Target, a DUF2171 domain-containing protein from Pseudomonadota: MVDKSEIKEHAEVVDNNGNIVGVVDHLEGDHEIKLAKNAPESGGQHHLIPISWVDRIEENQVVLSKSISEVEQNWKAI

Starting antibody Fv: VH: QVQLQQSGAELMKPGASVKISCKATGYTSKSNGFEWVKQRPGHGLEWIGEIFAVNGRSHYNEKFKGKATFTADKSSNTAYMQLSSLTSEDSAVYYCARVWDIATGAYDYWGQGTSVTVSS VL: DIKMTQSPSSMYASLGERVTITCKASQDVLNDLNWFQQKPGKSPKTLIYRADNLEDGVPSRFSGSGSGQDYSLTISSLEYEDMGIYYCLQAYGATDTFGSGTKLEIK

Structure prediction before any mutation:
């Protein structure tokens, strides 16, 4: 598991195949990442995803261990 | 430097349609959308909606569904808003804006505005 | 839609005076609250984003505060160039909504 301090605002978030999921708005509490509402993939809403879904950090990208379809089925809109 | 250039003022008759353009120039993130905002004297600012040129997705304020239609041209980085079935209620200044830093949600760049006047 | 109630609708203040403008949201907007300034004949300009963050190039006499449903914009010492209309905007909900505006005039 990556440390939450490695997850930066503005970082692009991608799935396990490099598909764009969204952009980090900020960390919400100790365990969640809030994804920006104004990203083209966001459907006009903020979403929360668990930090536990992060596989690795690469060059300011947050790489998830899940596919984009798994993410979209399980993320929480806010 | 990012700039948003809107098309010029429009004088329209009731029942007509008008199409307003907003061209972005300068450095532009591919994740940024175009926001559309209406301003009538004495009525403040209203968000109409947004469009993302990168994938063509649009989100509308429910109040403006059926009134406003967004399109975009990715190659020219230009967004368009069409207003249909114009009435005097549509007389306003219309702004395009961009959220530059999408992590903040701030409208960092604004166009100069397009005045639409619907005559009787 | 999240309703924004902005107060006051207009005000007069003297140069050097501390000015405070408030916005109340109809629900918690979790600090997704921005402040804009619009001078006559000009496009709006962002002053504050996410409740209390000063936009680059905005004078430090501007500050934002608040949380939950209640937010304020403060000008610590009013200057002549600060005349204009001030708006809040919540960006928490799917539909962005603006406050009704506060016209600030210098007496």
């Amino acid at each position: 598991m990556v440390d939450k301090s490695e997850i930066k605002e503005h970082a692009e978030v991608v799935d396990n195949n490099g598909n764009i999921v969204g952009v980090v708005d900020h960390l919400e509490g100790d365990h969640e990442i809030k994804l920006a509402k104004n990203a083209p993939e966001s459907g006009g809403q903020h979403h929360l995803i668990p930090i536990s879904w992060v596989d690795r950090i690469e060059e300011n990208q947050v790489v998830l261990s899940k596919s984009i379809s798994e993410v979209e089925q399980n993320w929480k809109a806010i | 430097q990012v700039q948003l250039q809107q098309s010029g003022a429009e004088l329209m008759k009731p029942g007509a349609s008008v199409k307003i353009s907003c061209k972005a120039t300068g450095y532009t993130s591919k994740s940024n959308g175009f926001e559309w905002v209406k301003q009538r004297p004495g009525h403040g600012l209203e968000w109409i909606g947004e469009i993302f040129a990168v994938n063509g997705r649009s989100h509308y304020n429910e109040k403006f569904k059926g009134k406003a239609t967004f399109t975009a041209d990715k190659s020219s980085n230009t967004a368009y808003m069409q207003l249909s079935s114009l009435t005097s209620e549509d007389s306003a200044v219309y702004y395009c804006a961009r959220v530059w830093d999408i992590a903040t949600g701030a409208y960092d760049y604004w166009g100069q505005g397009t005045s639409v006047t619907v005559s009787s | 839609d999240i309703k924004m109630t902005q107060s006051p609708s207009s005000m007069y203040a003297s140069l050097g005076e501390r000015v405070t403008i408030t916005c109340k949201a109809s629900q918690d907007v979790l600090n997704d609250l921005n402040w804009f300034q619009q001078k006559p004949g000009k496009s709006p300009k962002t002053l504050i984003y996410r409740a209390d963050n000063l936009e680059d190039g905005v004078p430090s006499r501007f500050s934002g505060s608040g949380s939950g449903q209640d937010y304020s914009l403060t000008i610590s010492s009013l200057e002549y160039e600060d005349m204009g209309i001030y708006y809040c905007l919540q960006a928490y909900g799917a539909t962005d909504t603006f406050g009704s505006g506060t016209k600030l005039e210098i007496k």

The site centres on the target loop from K37 to H46 and the neighbouring strands. Target residues carry no prefix, whereas H: and L: mark the antibody's heavy and light chains, each numbered sequentially. The heavy chain covers N38, A39 and P40 and reaches H10, V23, G43 and G44. The light chain meets the charged residues E9, D25, K34 and K37. All structures and outcomes described here are computed from models of the interface, not measured.

The first candidate is H:N55M + H:G105T. In CDR-H2, H:N55 hydrogen-bonds to the backbone of P40, while H:G105 in CDR-H3 grazes N38. As a variant of the starting design, this candidate is a weaker predicted binder. It cannot be placed reliably on the target, so its contacts are unknown. Either a lost hydrogen bond or crowding near N38 could be responsible, and the starting sequence remains the working design.

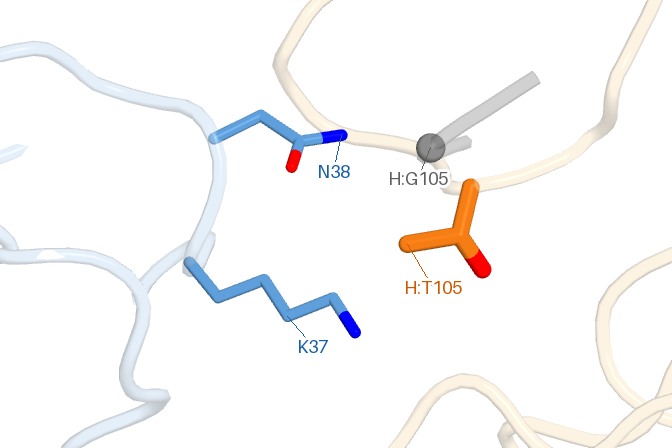
H:G105T beside K37 and N38, with the old residue in gray, the new one in orange and the target's residues in blue. Only one of the repeated predictions is pictured each time, with dashes for its possible hydrogen bonds; the discussion ignores those that don't recur across predictions.

H:E35Q + H:F52T alters a CDR-H1 glutamate at the fringe of N38 and a CDR-H2 ring that lies against N38, A39 and P40. When these changes are applied, the model expects contact with the target to weaken. No dependable binding geometry emerges. Threonine probably covers less of the loop than phenylalanine, although the lost charge at H:35 may also matter.

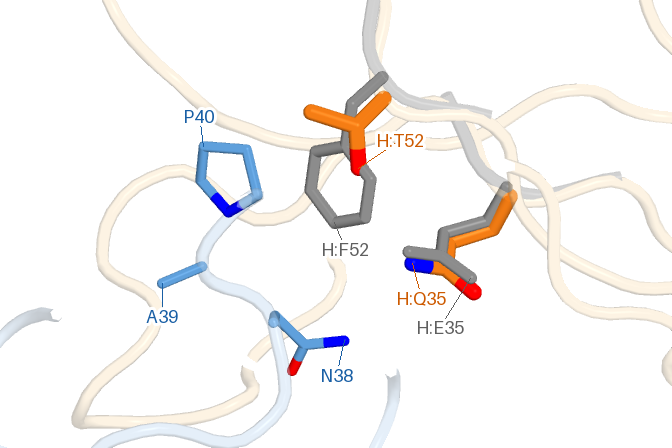
H:E35Q + H:F52T laid onto the working design's pose, with N38, A39 and P40.

H:W100K replaces a CDR-H3 tryptophan that has no persistent contact with the target. With this change, the modelled complex seems more loosely bound. Its arrangement is uncertain, and direct contacts do not explain the loss. The tryptophan may help to shape CDR-H3 in this background.

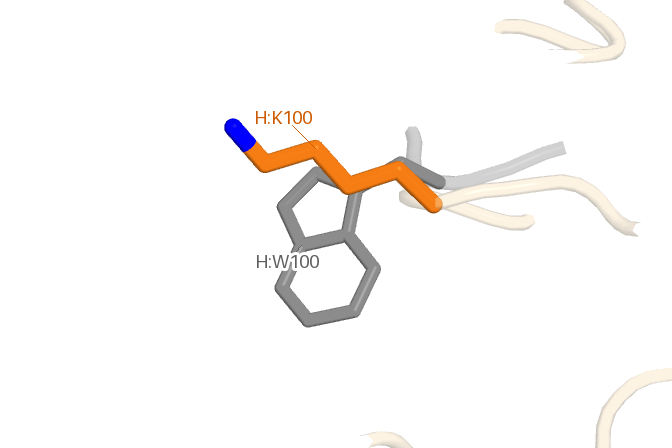
H:W100K, with no target residue near enough to draw.

In H:R57K + L:A94S, the original CDR-H2 arginine only brushes P40 and E41, and the CDR-L3 alanine brushes G44. Per the model, the pair probably leaves recognition of the target intact. H:K57 stays at the edge of P40, and L:S94 lightly touches K37, G44 and Q45. These marginal positions appear to tolerate conservative changes, but neither change is kept.

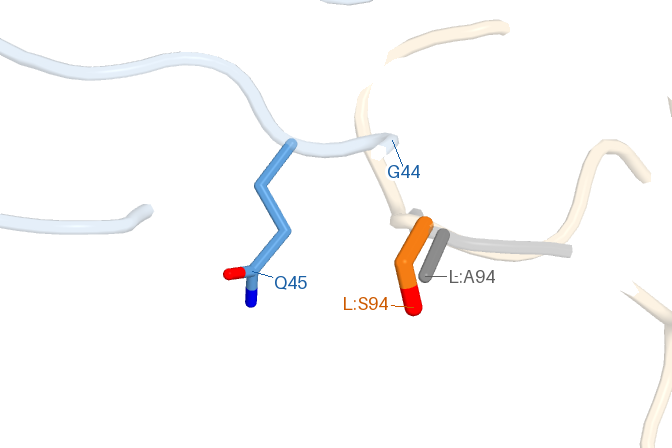
L:A94S near G44 and Q45.

H:N55E + L:D96S changes the asparagine bonded to the P40 backbone and the CDR-L3 aspartate that forms a salt bridge with K37. Relative to the working design, this variant is predicted to be a weaker binder. Its placement is unresolved. A glutamate side chain cannot normally donate a hydrogen bond to a backbone carbonyl, and serine has no charge to pair with lysine, so both changes are plausible causes.

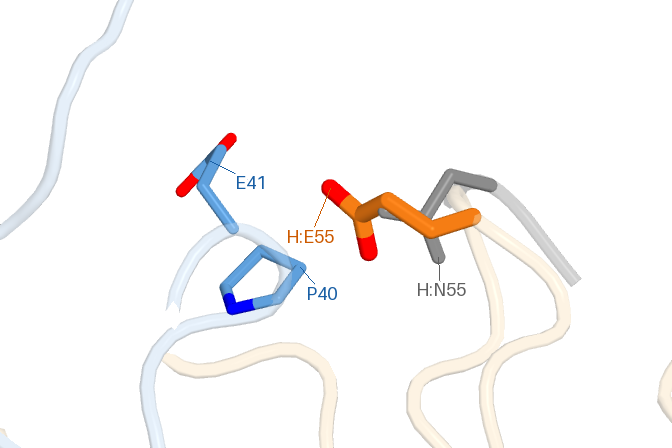
H:N55E superimposed on the working design's pose, beside P40 and E41.

H:R57G + L:D32N removes the side chain that skims P40 and E41 and neutralizes a CDR-L1 aspartate. That aspartate pairs with K34 but also sits near the like-charged D25. With both changes applied, predicted contact with the target should weaken. The model offers no trustworthy view of the new contacts. Losing the salt bridge may outweigh any relief of repulsion, or glycine may make CDR-H2 too flexible.

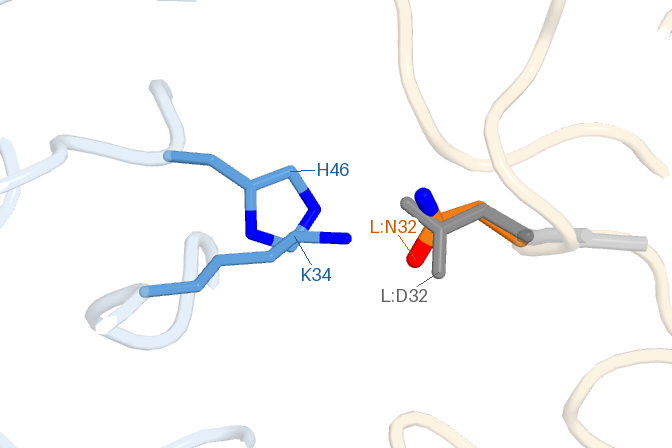
L:D32N laid onto the working design's pose, with K34 and H46.

H:D101E + L:L30D lengthens a CDR-H3 acid that hydrogen-bonds to H10 and replaces a CDR-L1 leucine with no stable target partner. With this pair, the computed complex seems far more tightly bound, and the candidate becomes the working design. H:E101 keeps the hydrogen bond and also rests against H10. L:D30 forms a salt bridge with K34, despite lying near E28, and L:Y92 gains contact with I78. The longer reach and the new charge pair may both help, but their contributions cannot be separated.

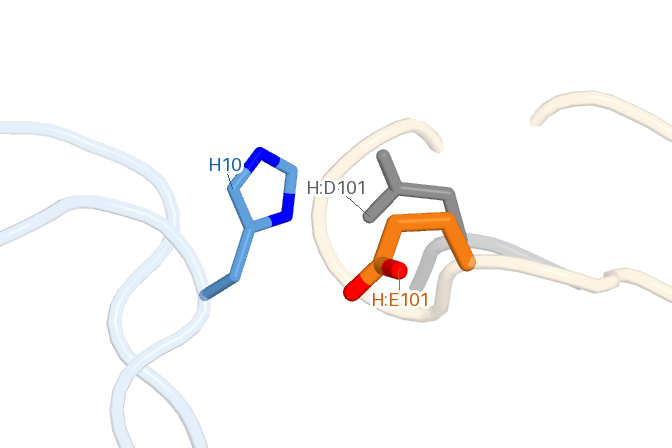
H:D101E beside the target's H10.

H:F52N + H:T104N puts asparagine in place of the ring covering N38, A39 and P40 and of a CDR-H3 threonine just within reach of H10. Per the model, the pair probably impairs recognition severely. No binding mode is well supported. Both smaller, polar replacements of H:F52 accompany losses, which suggests that the loop prefers a broad hydrophobic face, though neither is tested alone.

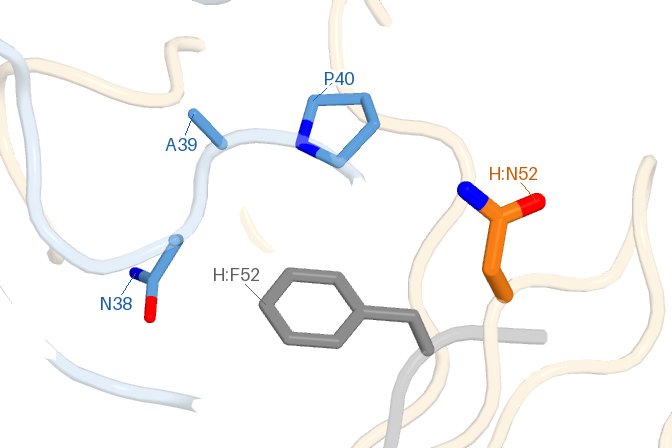
H:F52N with N38, A39 and P40.

H:N55M + H:I102P alters the hydrogen-bond partner of P40 and a CDR-H3 isoleucine nestled against V23, N38 and A39. As a variant of the working design, it is expected to be a weaker binder. H:M55 touches P40 without the hydrogen bond, and H:P102 retains N38 and A39 but not V23. Although H:V99 gains contact with N38, H:E50 loses its hydrogen bond to that residue and H:V54 loses its packing against P40. The new nonpolar contacts apparently do not make up for these losses.

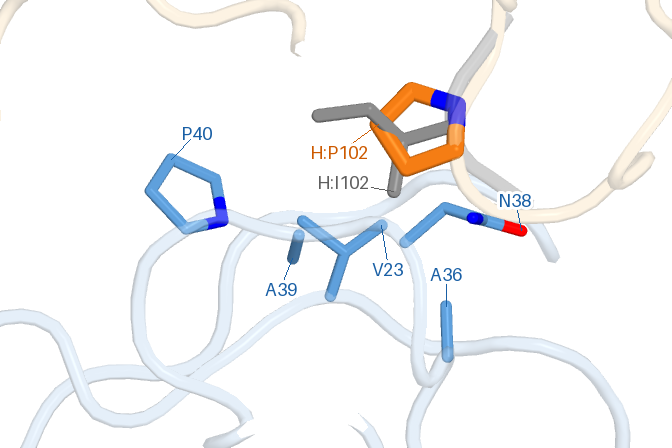
H:I102P among V23, A36, N38, A39 and P40.

In H:H59L + L:A94Y, the original CDR-H2 histidine lies along G43 and G44 and hydrogen-bonds to the G44 backbone. The alanine grazes K37, G44 and Q45. When the pair is applied, modelled contact with the target should weaken. H:L59 keeps only G43, and L:Y94 settles against G44. Meanwhile, L:A91 loses its backbone bond to K37 and L:Y92 parts from I78. Leucine cannot replace the histidine's hydrogen bond, and the bulky tyrosine may displace CDR-L3.

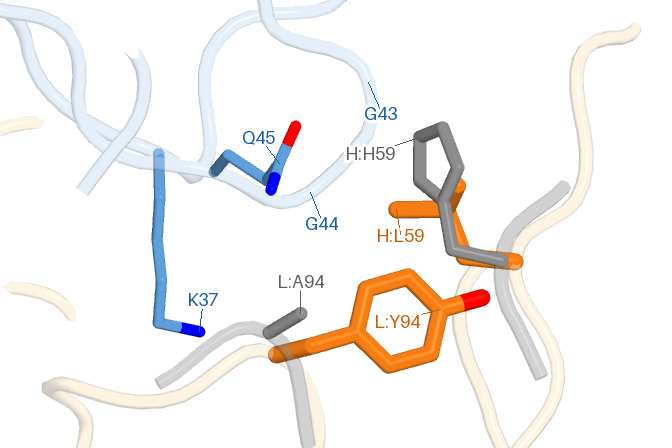
H:H59L + L:A94Y around K37, G43, G44 and Q45.

H:N55Y introduces an aromatic ring where asparagine bonds to the P40 backbone. With this single change, the predicted complex seems much more loosely bound. The antibody has no well-defined position on the target. Tyrosine can donate a hydrogen bond, but its hydroxyl probably lies too far out to stand in for the short amide.

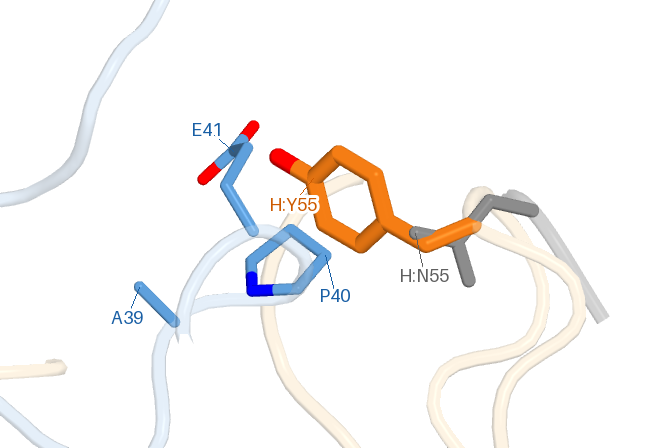
H:N55Y overlaid on the working design's pose, with A39, P40 and E41.

H:N55M alone exchanges the same hydrogen-bonding amide for a flexible, nonpolar side chain. Per the model, it probably impairs recognition greatly, and the resulting contacts cannot be assigned. Methionine, glutamate and tyrosine all accompany losses here, consistent with a need for a compact hydrogen-bond donor. Why methionine costs less alongside H:I102P is unclear.

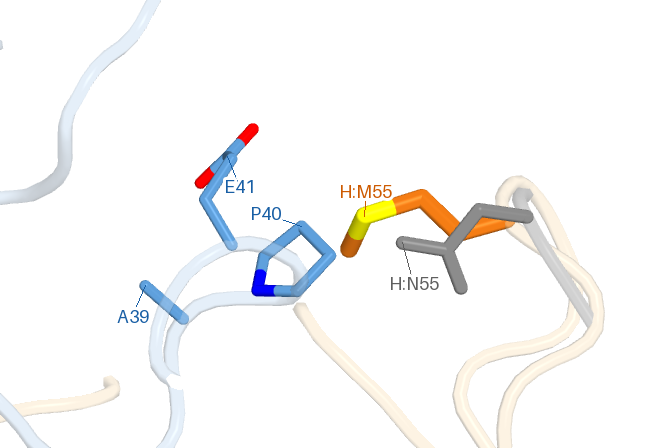
H:N55M laid onto the working design's pose, near A39, P40 and E41.

H:S31R replaces a CDR-H1 serine that only just reaches P40. As a variant of the working design, it is a stronger predicted binder and is carried forward. H:R31 lies against P40 and forms a salt bridge with E41. Arginine likely suits this spot because its aliphatic stem can cover the proline while its charged tip reaches the acid.

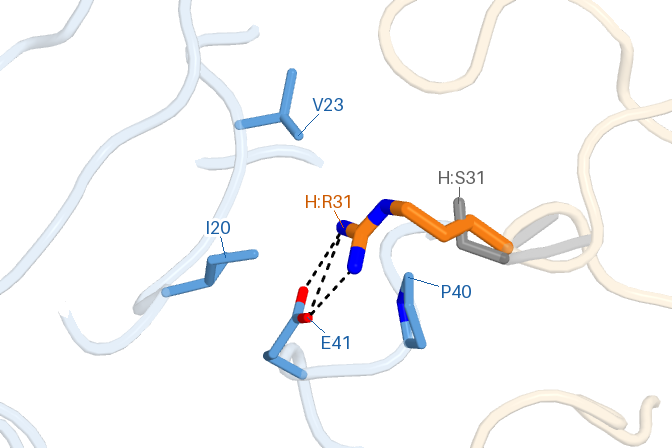
H:S31R with I20, V23, P40 and E41.

H:V99H + L:D30F changes a CDR-H3 valine now in faint contact with N38, along with the aspartate that pairs with K34 near E28. When these changes are applied, contact with the target is expected to weaken. H:H99 fits more closely against N38, but L:F30 finds no lasting partner. Loss of the K34 salt bridge is the simplest explanation, although a cost from the histidine cannot be excluded.

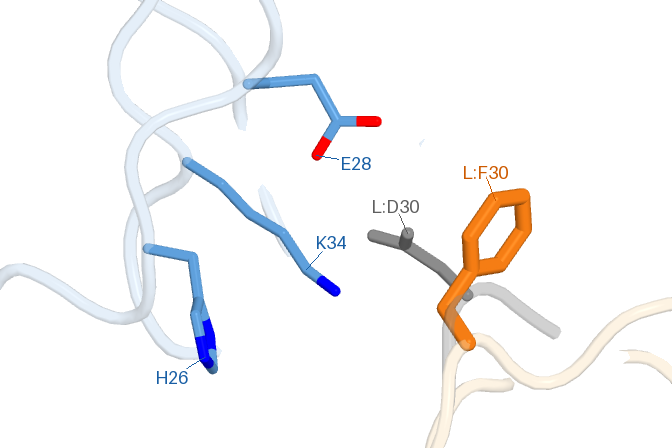
L:D30F near H26, E28 and K34.

H:W100K + L:Y92L revisits the tryptophan, still without a steady target partner, and replaces a CDR-L3 tyrosine that contacts I78 and bonds through its backbone to H46. With this pair, the modelled complex seems more tightly bound, and both changes enter the working design. H:K100 also lacks a persistent contact, while L:L92 keeps I78 but not the H46 bond. H:T104 now rests against H10, and H:E101 loses its hydrogen bond there. These contacts do not clearly explain the gain. Because H:W100K alone is unfavourable in the starting design, either its effect depends on the background or the leucine outweighs it.

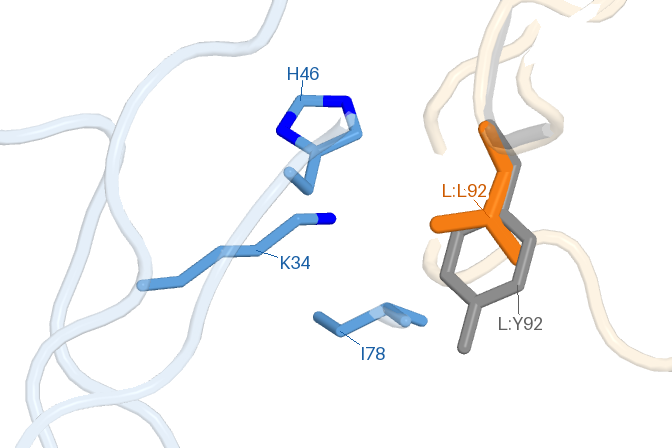
L:Y92L with K34, H46 and I78.

L:N31D + L:A94S alters a CDR-L1 asparagine that makes no consistent target contact and the alanine bordering G44 and Q45. Per the model, recognition probably stays about the same. L:D31 remains unengaged, and L:S94 only skims K37, G44 and Q45. Serine again appears to add no substantial interaction, and the working design is unchanged.

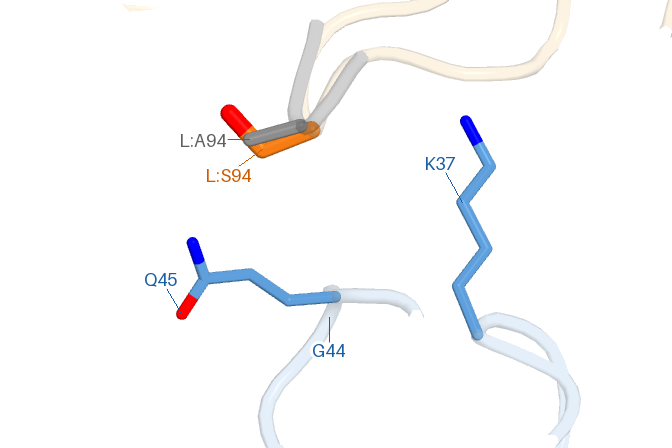
L:A94S beside K37, G44 and Q45.

H:D108A + L:A91N replaces a CDR-H3 aspartate with no regular target partner and a CDR-L3 alanine whose backbone bonds to K37 and H46. This variant is predicted to be about as effective a binder as the working design, and is not adopted. H:A108 remains unengaged, and L:N91 keeps both bonds, presumably because they depend on the main chain. At H10, packing by H:T104 gives way to packing by H:E101 and a backbone hydrogen bond from H:I102, apparently an even exchange.

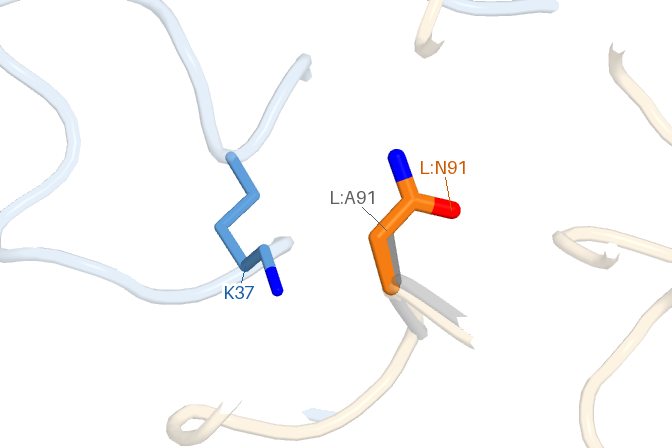
L:A91N beside K37.

The best design overall carries H:S31R + H:W100K + H:D101E + L:L30D + L:Y92L. Its interface is modelled with confidence, and it is predicted to bind far better than the starting antibody.

Its sequence is: VH: QVQLQQSGAELMKPGASVKISCKATGYTSKRNGFEWVKQRPGHGLEWIGEIFAVNGRSHYNEKFKGKATFTADKSSNTAYMQLSSLTSEDSAVYYCARVKEIATGAYDYWGQGTSVTVSS VL: DIKMTQSPSSMYASLGERVTITCKASQDVDNDLNWFQQKPGKSPKTLIYRADNLEDGVPSRFSGSGSGQDYSLTISSLEYEDMGIYYCLQALGATDTFGSGTKLEIK

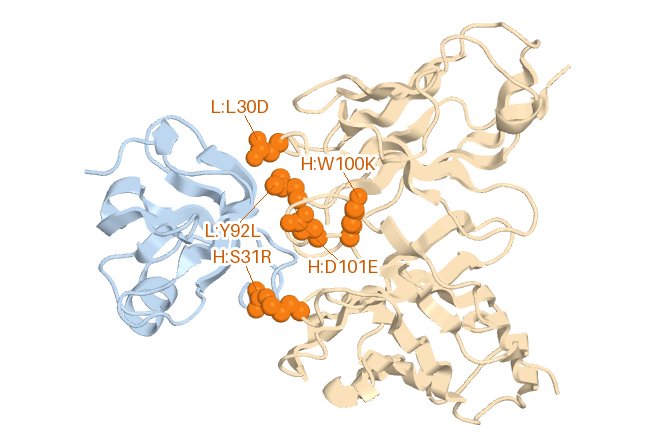
The final complex, with the target in pale blue, the antibody in pale orange and the side chains that differ from the start as orange spheres.

Taken together, the predictions favour a binder that covers the N38 to P40 stretch with hydrophobic side chains and anchors the loop's backbone with well-placed polar ones. The cover comes from an aromatic ring at H:52, valine at H:54 and isoleucine at H:102, which also reaches V23. The anchors are asparagine at H:55 for P40 and histidine at H:59 for G44. A long, positive side chain at H:31 adds contact with both P40 and E41, while H:A103 and H:T104 meet H10. Of these preferences, only those at H:55 and H:31 rest on single changes.

On the light chain, the predictions favour complementary charges: acids at L:30 and L:96 for K34 and K37, and arginine at L:50 for E9 and D25. L:D32 hydrogen-bonds to H46, the backbone of L:A91 and L:G93 holds K37, and leucine at L:92 meets I78. The changes to avoid are longer or bulkier replacements of H:N55 and, on the weaker evidence of paired changes, small polar residues at H:52, proline at H:102, removal of the light chain's interface acids, and leucine at H:59 combined with a large ring at L:94.